Q: The target is phosphohistidine phosphatase from Oceanithermus: MHLIRHARAQPRREGLPDGERALTAAGEAQAERLRAALERLEVRYALLWTSPLLRARQTADHLAPLAEVVAEEPALAGGWGPELLERLLVRGKTVAVVAHEPELSRVAAELLAGDPERAATFAFKKSGLLALRMRTGGAELRYLLTPGVLRRLL

The starting design is a 69-residue minibinder: SPEDAEEGKQRFRINAKFSPEKAERILREVADAAAEIYPDHEVEIKPMELRLDGGGKWWVATIVLRRKR

Structure prediction before any mutation:
Amino acid sequence: MHLIRHARAQPRREGLPDGERALTAAGEAQAERLRAALERLEVRYALLWTSPLLRARQTADHLAPLAEVVAEEPALAGGWGPELLERLLVRGKTVAVVAHEPELSRVAAELLAGDPERAATFAFKKSGLLALRMRTGGAELRYLLTPGVLRRLL
Amino acid sequence: SPEDAEEGKQRFRINAKFSPEKAERILREVADAAAEIYPDHEVEIKPMELRLDGGGKWWVATIVLRRKR
């Protein structure tokens, strides 16, 4: 399973609903760079799950060439825990989840370290990706892709 | 509140590179998985439509989850 934070979006501003904040040009470049890196890693998804918020959907749109299916899950908009990720798995298949902080870092800390209070150690960068092997009672970390690393290598 | 809702929806975009027949098989597989995950809900697949969305062509569908009575 890949956990992905949406790319850089417009800042909060008066008169702009939070769910309608779009990716910036820098955010579009981040998401495209992530797609290119995943393509080089030969990553393919059976399912790409996304939060319904525009910035997450737009990030998922950049990754869509890697996926057979892109799916919106309203629960990913906020207030979710690791039990949601168990429900989003597909047996024998690789899936991705495009979502938000603070849930991403809290769930990563719980799955990898057994302690959601360690969330700050697992803080996601925008367009950052954490690759996990899901297991009974937790997960194994496979790799981490950050925009800073990808910008320097690509 | 979303937590107390009798009904939930999952929206899907299946790449239009797949035939309508393959896209329908994918939706059935997703619906069967949802029925296993949400055993206290009924699963309904809404009709699939071909749409342009997010700069691409997609088979768009919705799965509705309704709490059993």

Where does the binder sit?

A: Its first strand pairs with the target's backbone along E68 to E72. Around that stretch, the target offers nonpolar surface at W49, A64, V69, V70 and A71, and charged side chains that include R57, D61, E73 and R87. The structures and binding effects described here are all computed predictions, and none is an experimental measurement.

Q: What happens with R13->W, in the binder's first strand?

A: Predicted affinity stays about level, so the start remains the running best. Arginine forms a salt bridge with target D61, and both touches target V70 and pairs with its backbone. Tryptophan gives up the bridge, keeps the V70 interactions and lies against target R57 and E72. Its broad ring may make up for the lost charge pair.

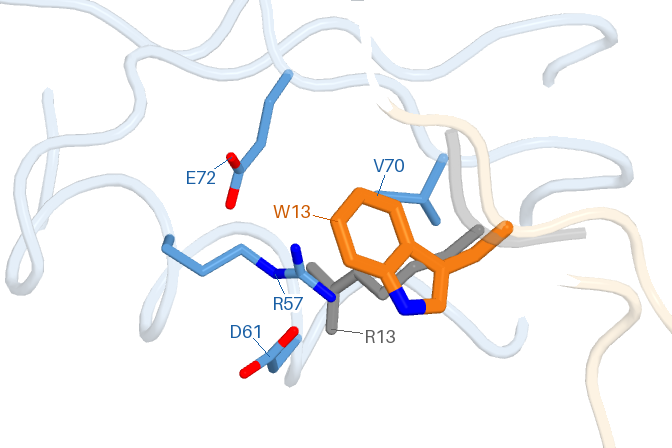
R13->W beside target R57, D61, V70 and E72, with the old side chain gray, the new one orange and target residues blue. Dashes in these pictures mark polar contacts in a single prediction; the description keeps to bonds found in a majority of the models.

Q: And F18->Y, in a binder loop?

A: There is little change in predicted affinity. Both rings rest against target E68, and tyrosine adds a hydrogen bond to it. That bond may be worth little because water can satisfy the same groups. F18 stays.

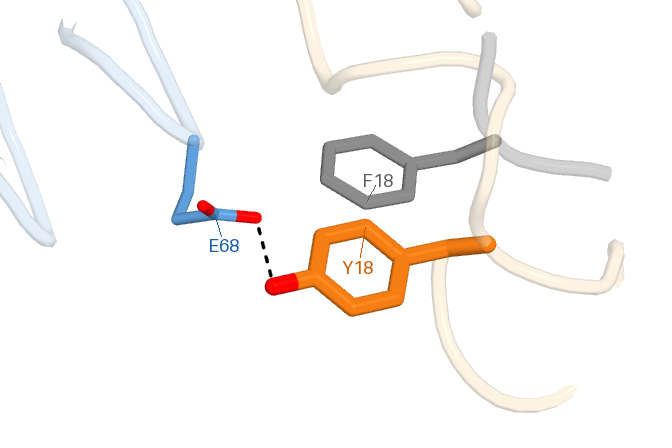
F18->Y beside target E68.

Q: How does the binder fare with R13->V?

A: Predicted affinity falls sharply. The variant cannot be placed reliably on the target, so its contacts are unknown. Valine generally suits strands, but it is short and uncharged, and probably loses the bridge to target D61 without supplying the surface that tryptophan does.

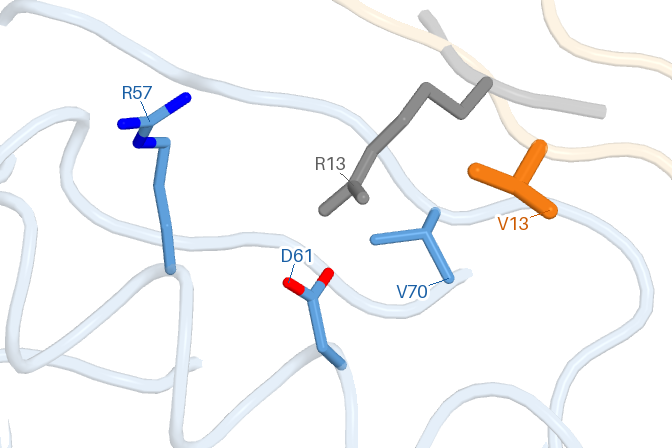
R13->V with target R57, D61 and V70.

Q: What about I14->F, one step along the strand?

A: This mutation makes predicted affinity fall. Isoleucine sits against target V69, whereas the phenylalanine variant has no dependable bound structure. Both residues are hydrophobic, which suggests that shape matters here and the larger, rigid ring fits poorly.

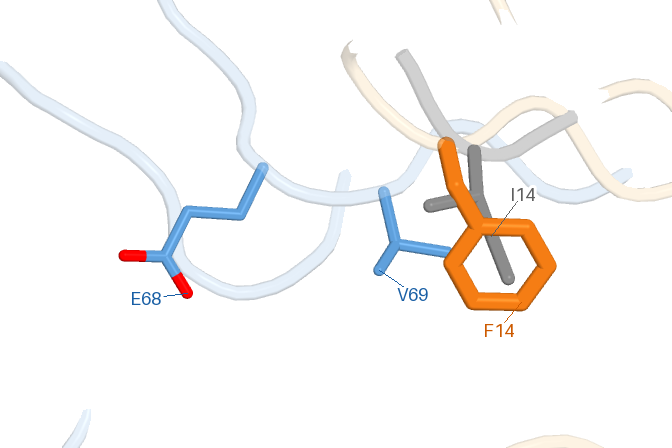
I14->F near target E68 and V69.

Q: What does R11->M do, on the same strand?

A: It leaves predicted affinity about where it was, and is not kept. Methionine loses arginine's side-chain contact with target E72 but preserves the hydrogen bond between their backbones. The backbone pairing seems to be what counts at this position.

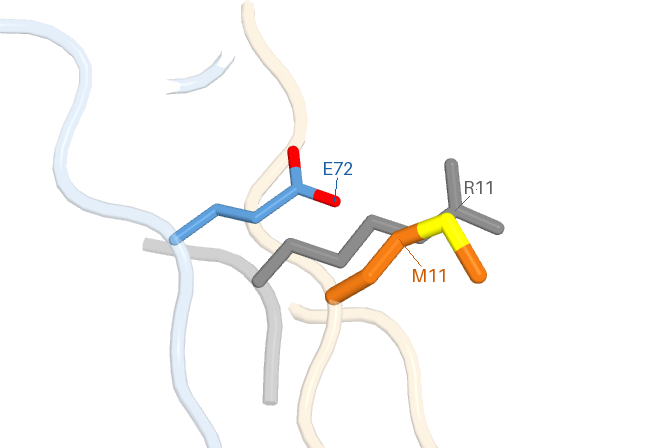
R11->M beside target E72.

Q: How about G55->T, in a binder loop?

A: Predicted affinity rises substantially, and this variant becomes the running best. Glycine has no lasting contact with the target, while threonine settles against D61 and A64 on a target helix. The added side chain probably fills empty space, and it may also make the loop less floppy.

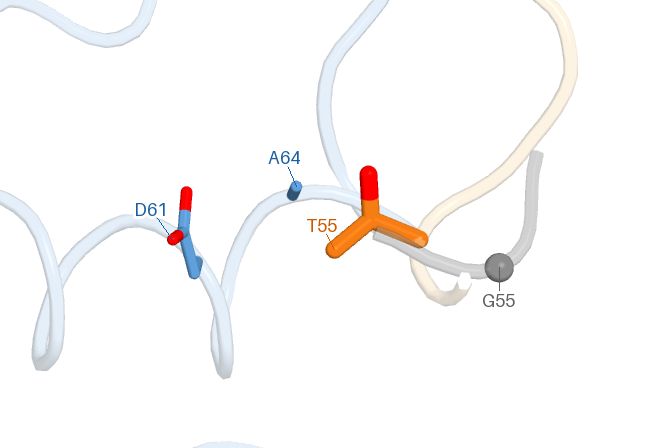
G55->T with target D61 and A64, the old binder overlaid on the new pose.

Q: Suppose that threonine is changed again, with T55->S?

A: Predicted affinity falls, so T55 is retained. Serine only grazes target D61, A64 and P65. It has threonine's hydroxyl but lacks its methyl group, which points to the methyl as the source of the closer fit.

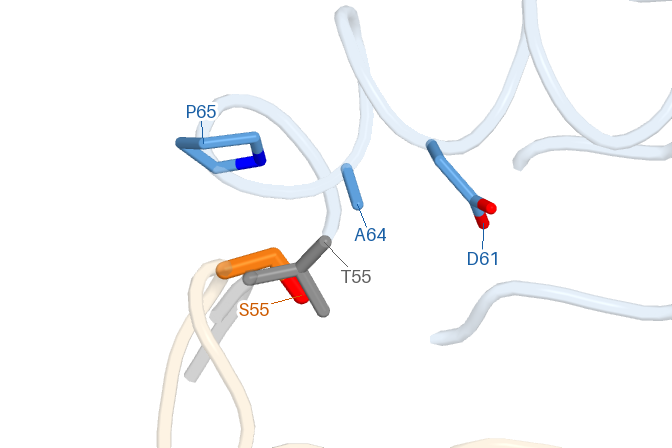
T55->S near target D61, A64 and P65.

Q: Back in the first strand, what comes of I14->P?

A: A steep fall in predicted affinity. Where isoleucine meets target V69, proline yields no trustworthy arrangement to inspect. Proline lacks a backbone NH and restricts backbone angles, so it plausibly distorts the strand between binder R13 and N15, both of which pair with the target.

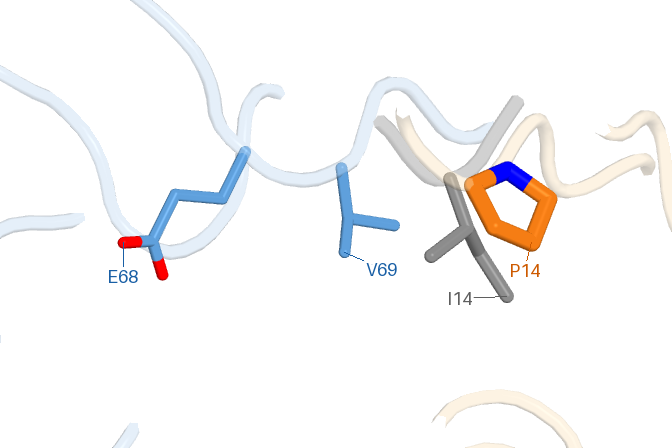
I14->P with target E68 and V69, the variant overlaid on the earlier design's pose.

Q: And its neighbor, with R13->I?

A: Predicted affinity falls far below that of the running best, and the binding geometry is uncertain. Like valine, isoleucine branches close to the backbone and cannot form arginine's salt bridge with target D61. Since tryptophan is tolerated, the position seems to need reach more than charge as such.

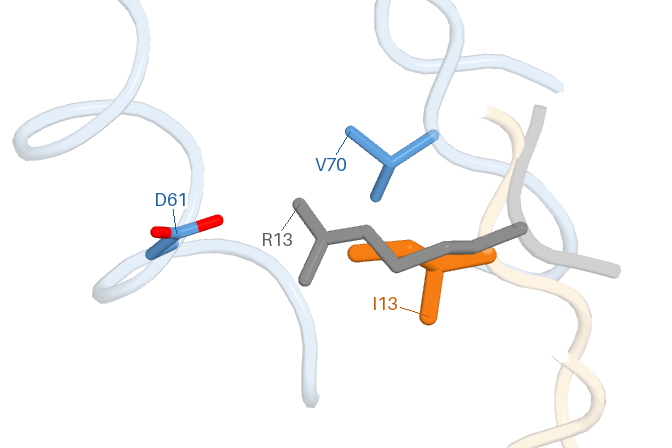
R13->I beside target D61 and V70.

Q: What is the effect of W58->V, in the binder's fourth strand?

A: Predicted affinity falls a long way. Tryptophan lies across target A64 and V70, spanning a helix and a strand. The variant gives no reliable complex, but valine is presumably too small to cover that patch.

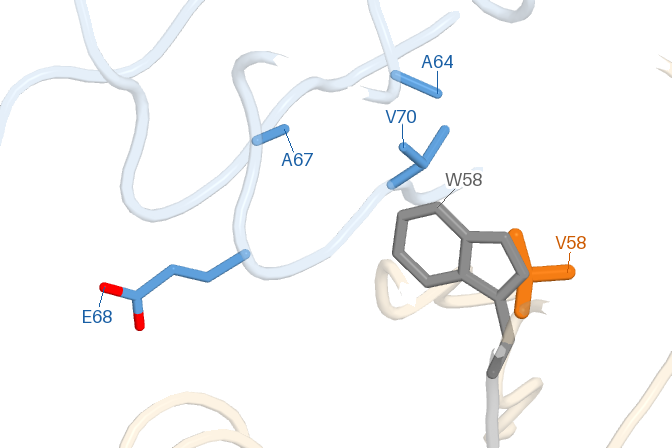
W58->V with target A64, A67, E68 and V70.

Q: And W58->M at the same position?

A: Here too the fall in predicted affinity is large, and the binder has no clear placement. Methionine is longer than valine, yet its thin, flexible chain apparently cannot replace a flat ring over target A64 and V70. W58 stays.

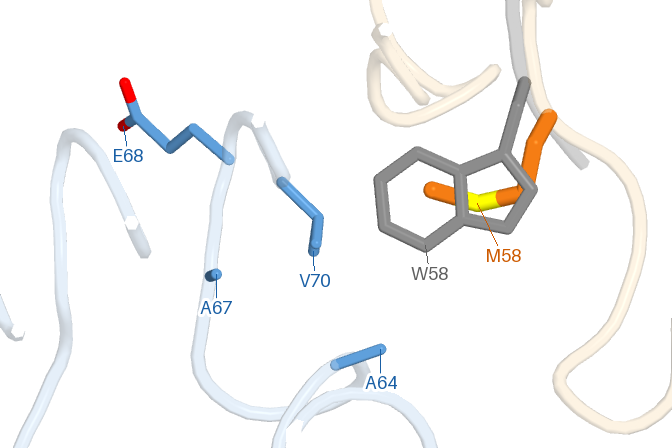
W58->M with target A64, A67, E68 and V70.

Q: What does A33->L do, in the binder's first helix?

A: Predicted affinity rises markedly, and L33 joins T55 in the running best. Alanine makes no persistent contact, whereas leucine reaches target W49 and R87. An indole ring and the carbon stem of an arginine both suit a nonpolar partner, so extra buried surface is a likely reason. Binder Q10 also gains a hydrogen bond to the backbone of target E72.

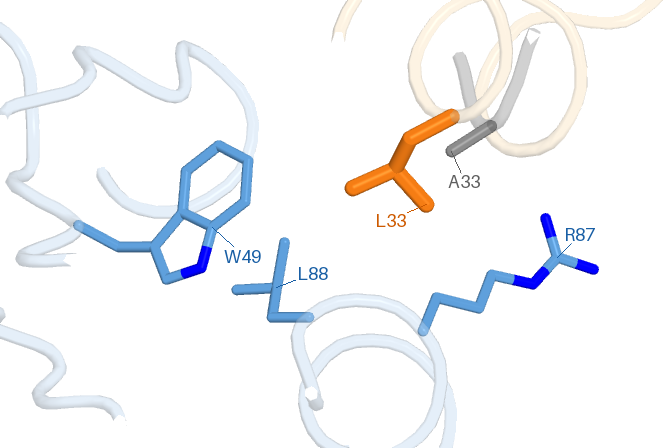
A33->L near target W49, R87 and L88.

Q: How does P2->W turn out, near the binder's N terminus?

A: Predicted affinity falls, and P2 is kept. Either residue touches target P74, but with tryptophan, binder Q10 and Y38 lose their hydrogen bonds to the target backbone at E72 and A75, respectively. The bulky ring may nudge this end of the interface out of position.

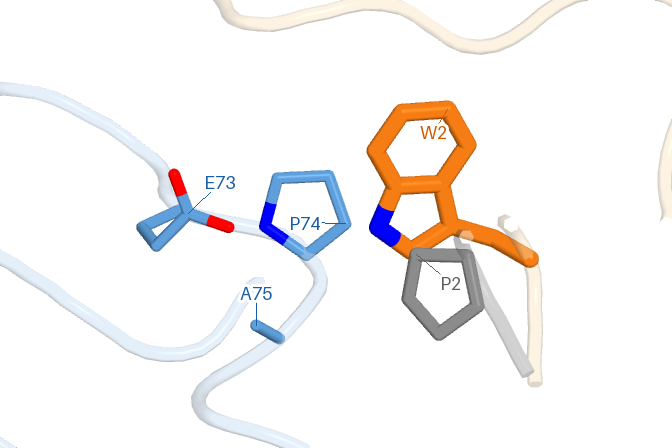
P2->W beside target E73, P74 and A75.

Q: What about T55->S now that L33 is present?

A: In this background, predicted affinity falls heavily. Serine again only brushes target D61, A64 and P65. Binder Q10 also loses its bond to the target E72 backbone and its contact with target P74, and binder K17 loses a salt bridge with target E68. Threonine, which stays, may help seat the whole binder.

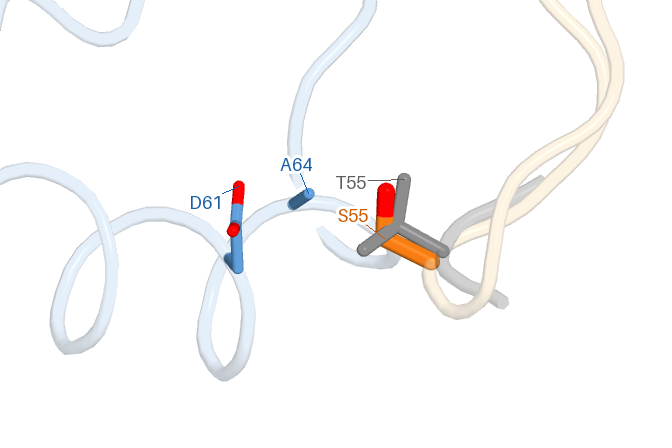
T55->S with target D61 and A64.

Q: What happens with F12->V, in the first strand?

A: Predicted affinity rises, making this variant the running best. Both side chains touch target A71, so the differences lie elsewhere. Binder Q10, I26 and V30 gain contacts with target E72, V69 and W49, respectively, while binder I37 parts from target R87. The smaller, strand-friendly valine may let the binder's helix settle closer to the target's strands.

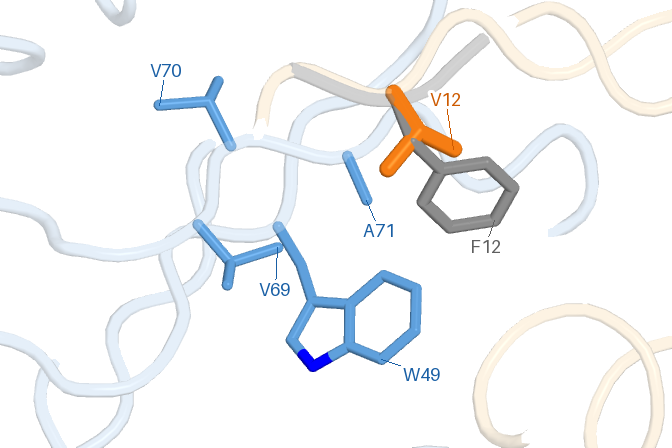
F12->V among target W49, V69, V70 and A71.

Q: And Q10->E, earlier in that strand?

A: Predicted affinity holds roughly steady, and the mutation is not carried forward. Glutamate still touches target E72 and P74, but loses the hydrogen bond to the E72 backbone and puts a negative charge near target E73. Both changes look unfavorable, so the contacts do not explain the tolerance.

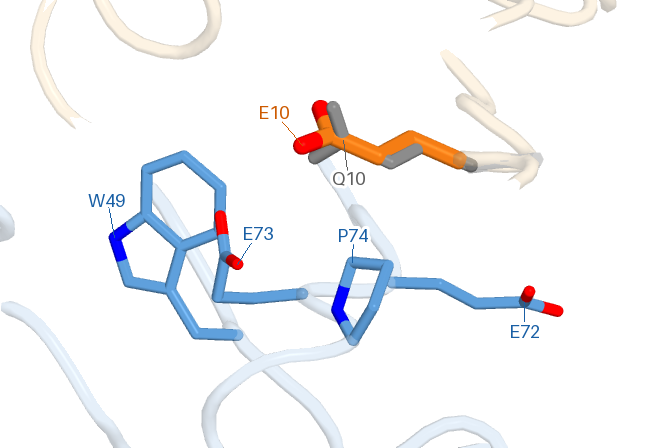
Q10->E with target W49, E72, E73 and P74.

Q: What about the opposite charge, Q10->K?

A: Predicted affinity is again essentially unchanged, so Q10 remains. Lysine stays against target P74 and trades glutamine's interactions with target E72 for contact and a salt bridge with target E73. With neutral, negative and positive residues faring alike, charge seems to matter little here.

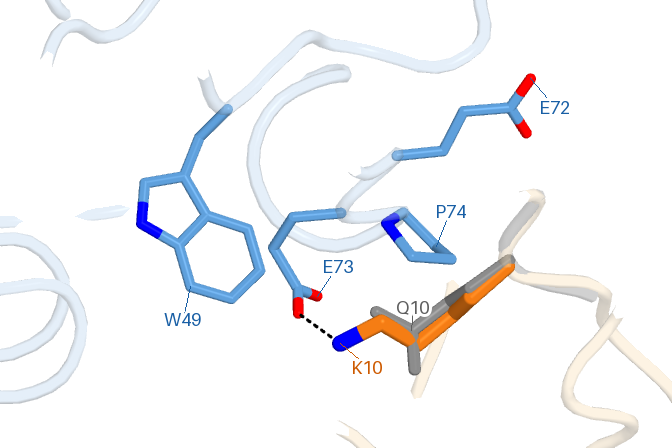
Q10->K with target W49, E72, E73 and P74.

Q: How does N15->R fare, at the strand's other end?

A: No appreciable shift in predicted affinity follows, and N15 stays. Both residues touch target E68 and pair with its backbone. Arginine adds hydrogen bonds to the target backbone at A64 and A67, but the cost of immobilizing a long side chain may cancel their benefit.

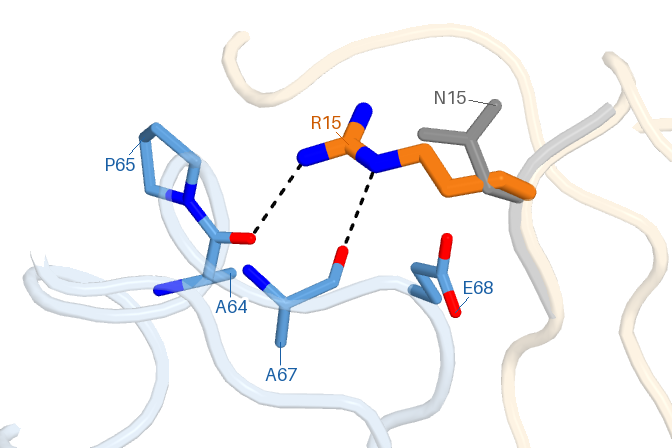
N15->R near target A64, P65, A67 and E68.

Q: Which design is best overall?

A: The one carrying F12->V, A33->L and G55->T, whose predicted affinity is far above the start's and whose interface is modelled with confidence.

Its sequence is: SPEDAEEGKQRVRINAKFSPEKAERILREVADLAAEIYPDHEVEIKPMELRLDGTGKWWVATIVLRRKR

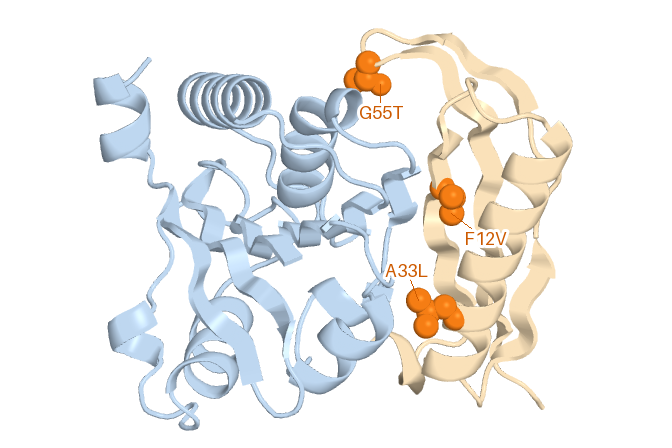
The whole final complex, with the target pale blue, the binder pale orange and the side chains that differ from the start as orange spheres.

Q: So what does this target want from a binder?

A: The predictions favor an undistorted strand in which binder positions 11, 13 and 15 pair with the backbone of target E72, V70 and E68. Along it, they favor a compact valine at 12, isoleucine at 14 against target V69, and a far-reaching side chain at 13, either arginine bridging to target D61 or tryptophan.

Around the strand, they favor close nonpolar contact: leucine at 33 against target W49 and R87, threonine at 55 against target D61 and A64, and tryptophan at 58 over target A64 and V70. Binder positions 10, 11, 15 and 18 tolerate the mutations tried, and new hydrogen bonds or a salt bridge among them bring no clear predicted gain.

To preserve predicted affinity, a binder should avoid valine or isoleucine at 13, proline or phenylalanine at 14, glycine or serine at 55, valine or methionine at 58, and tryptophan at 2.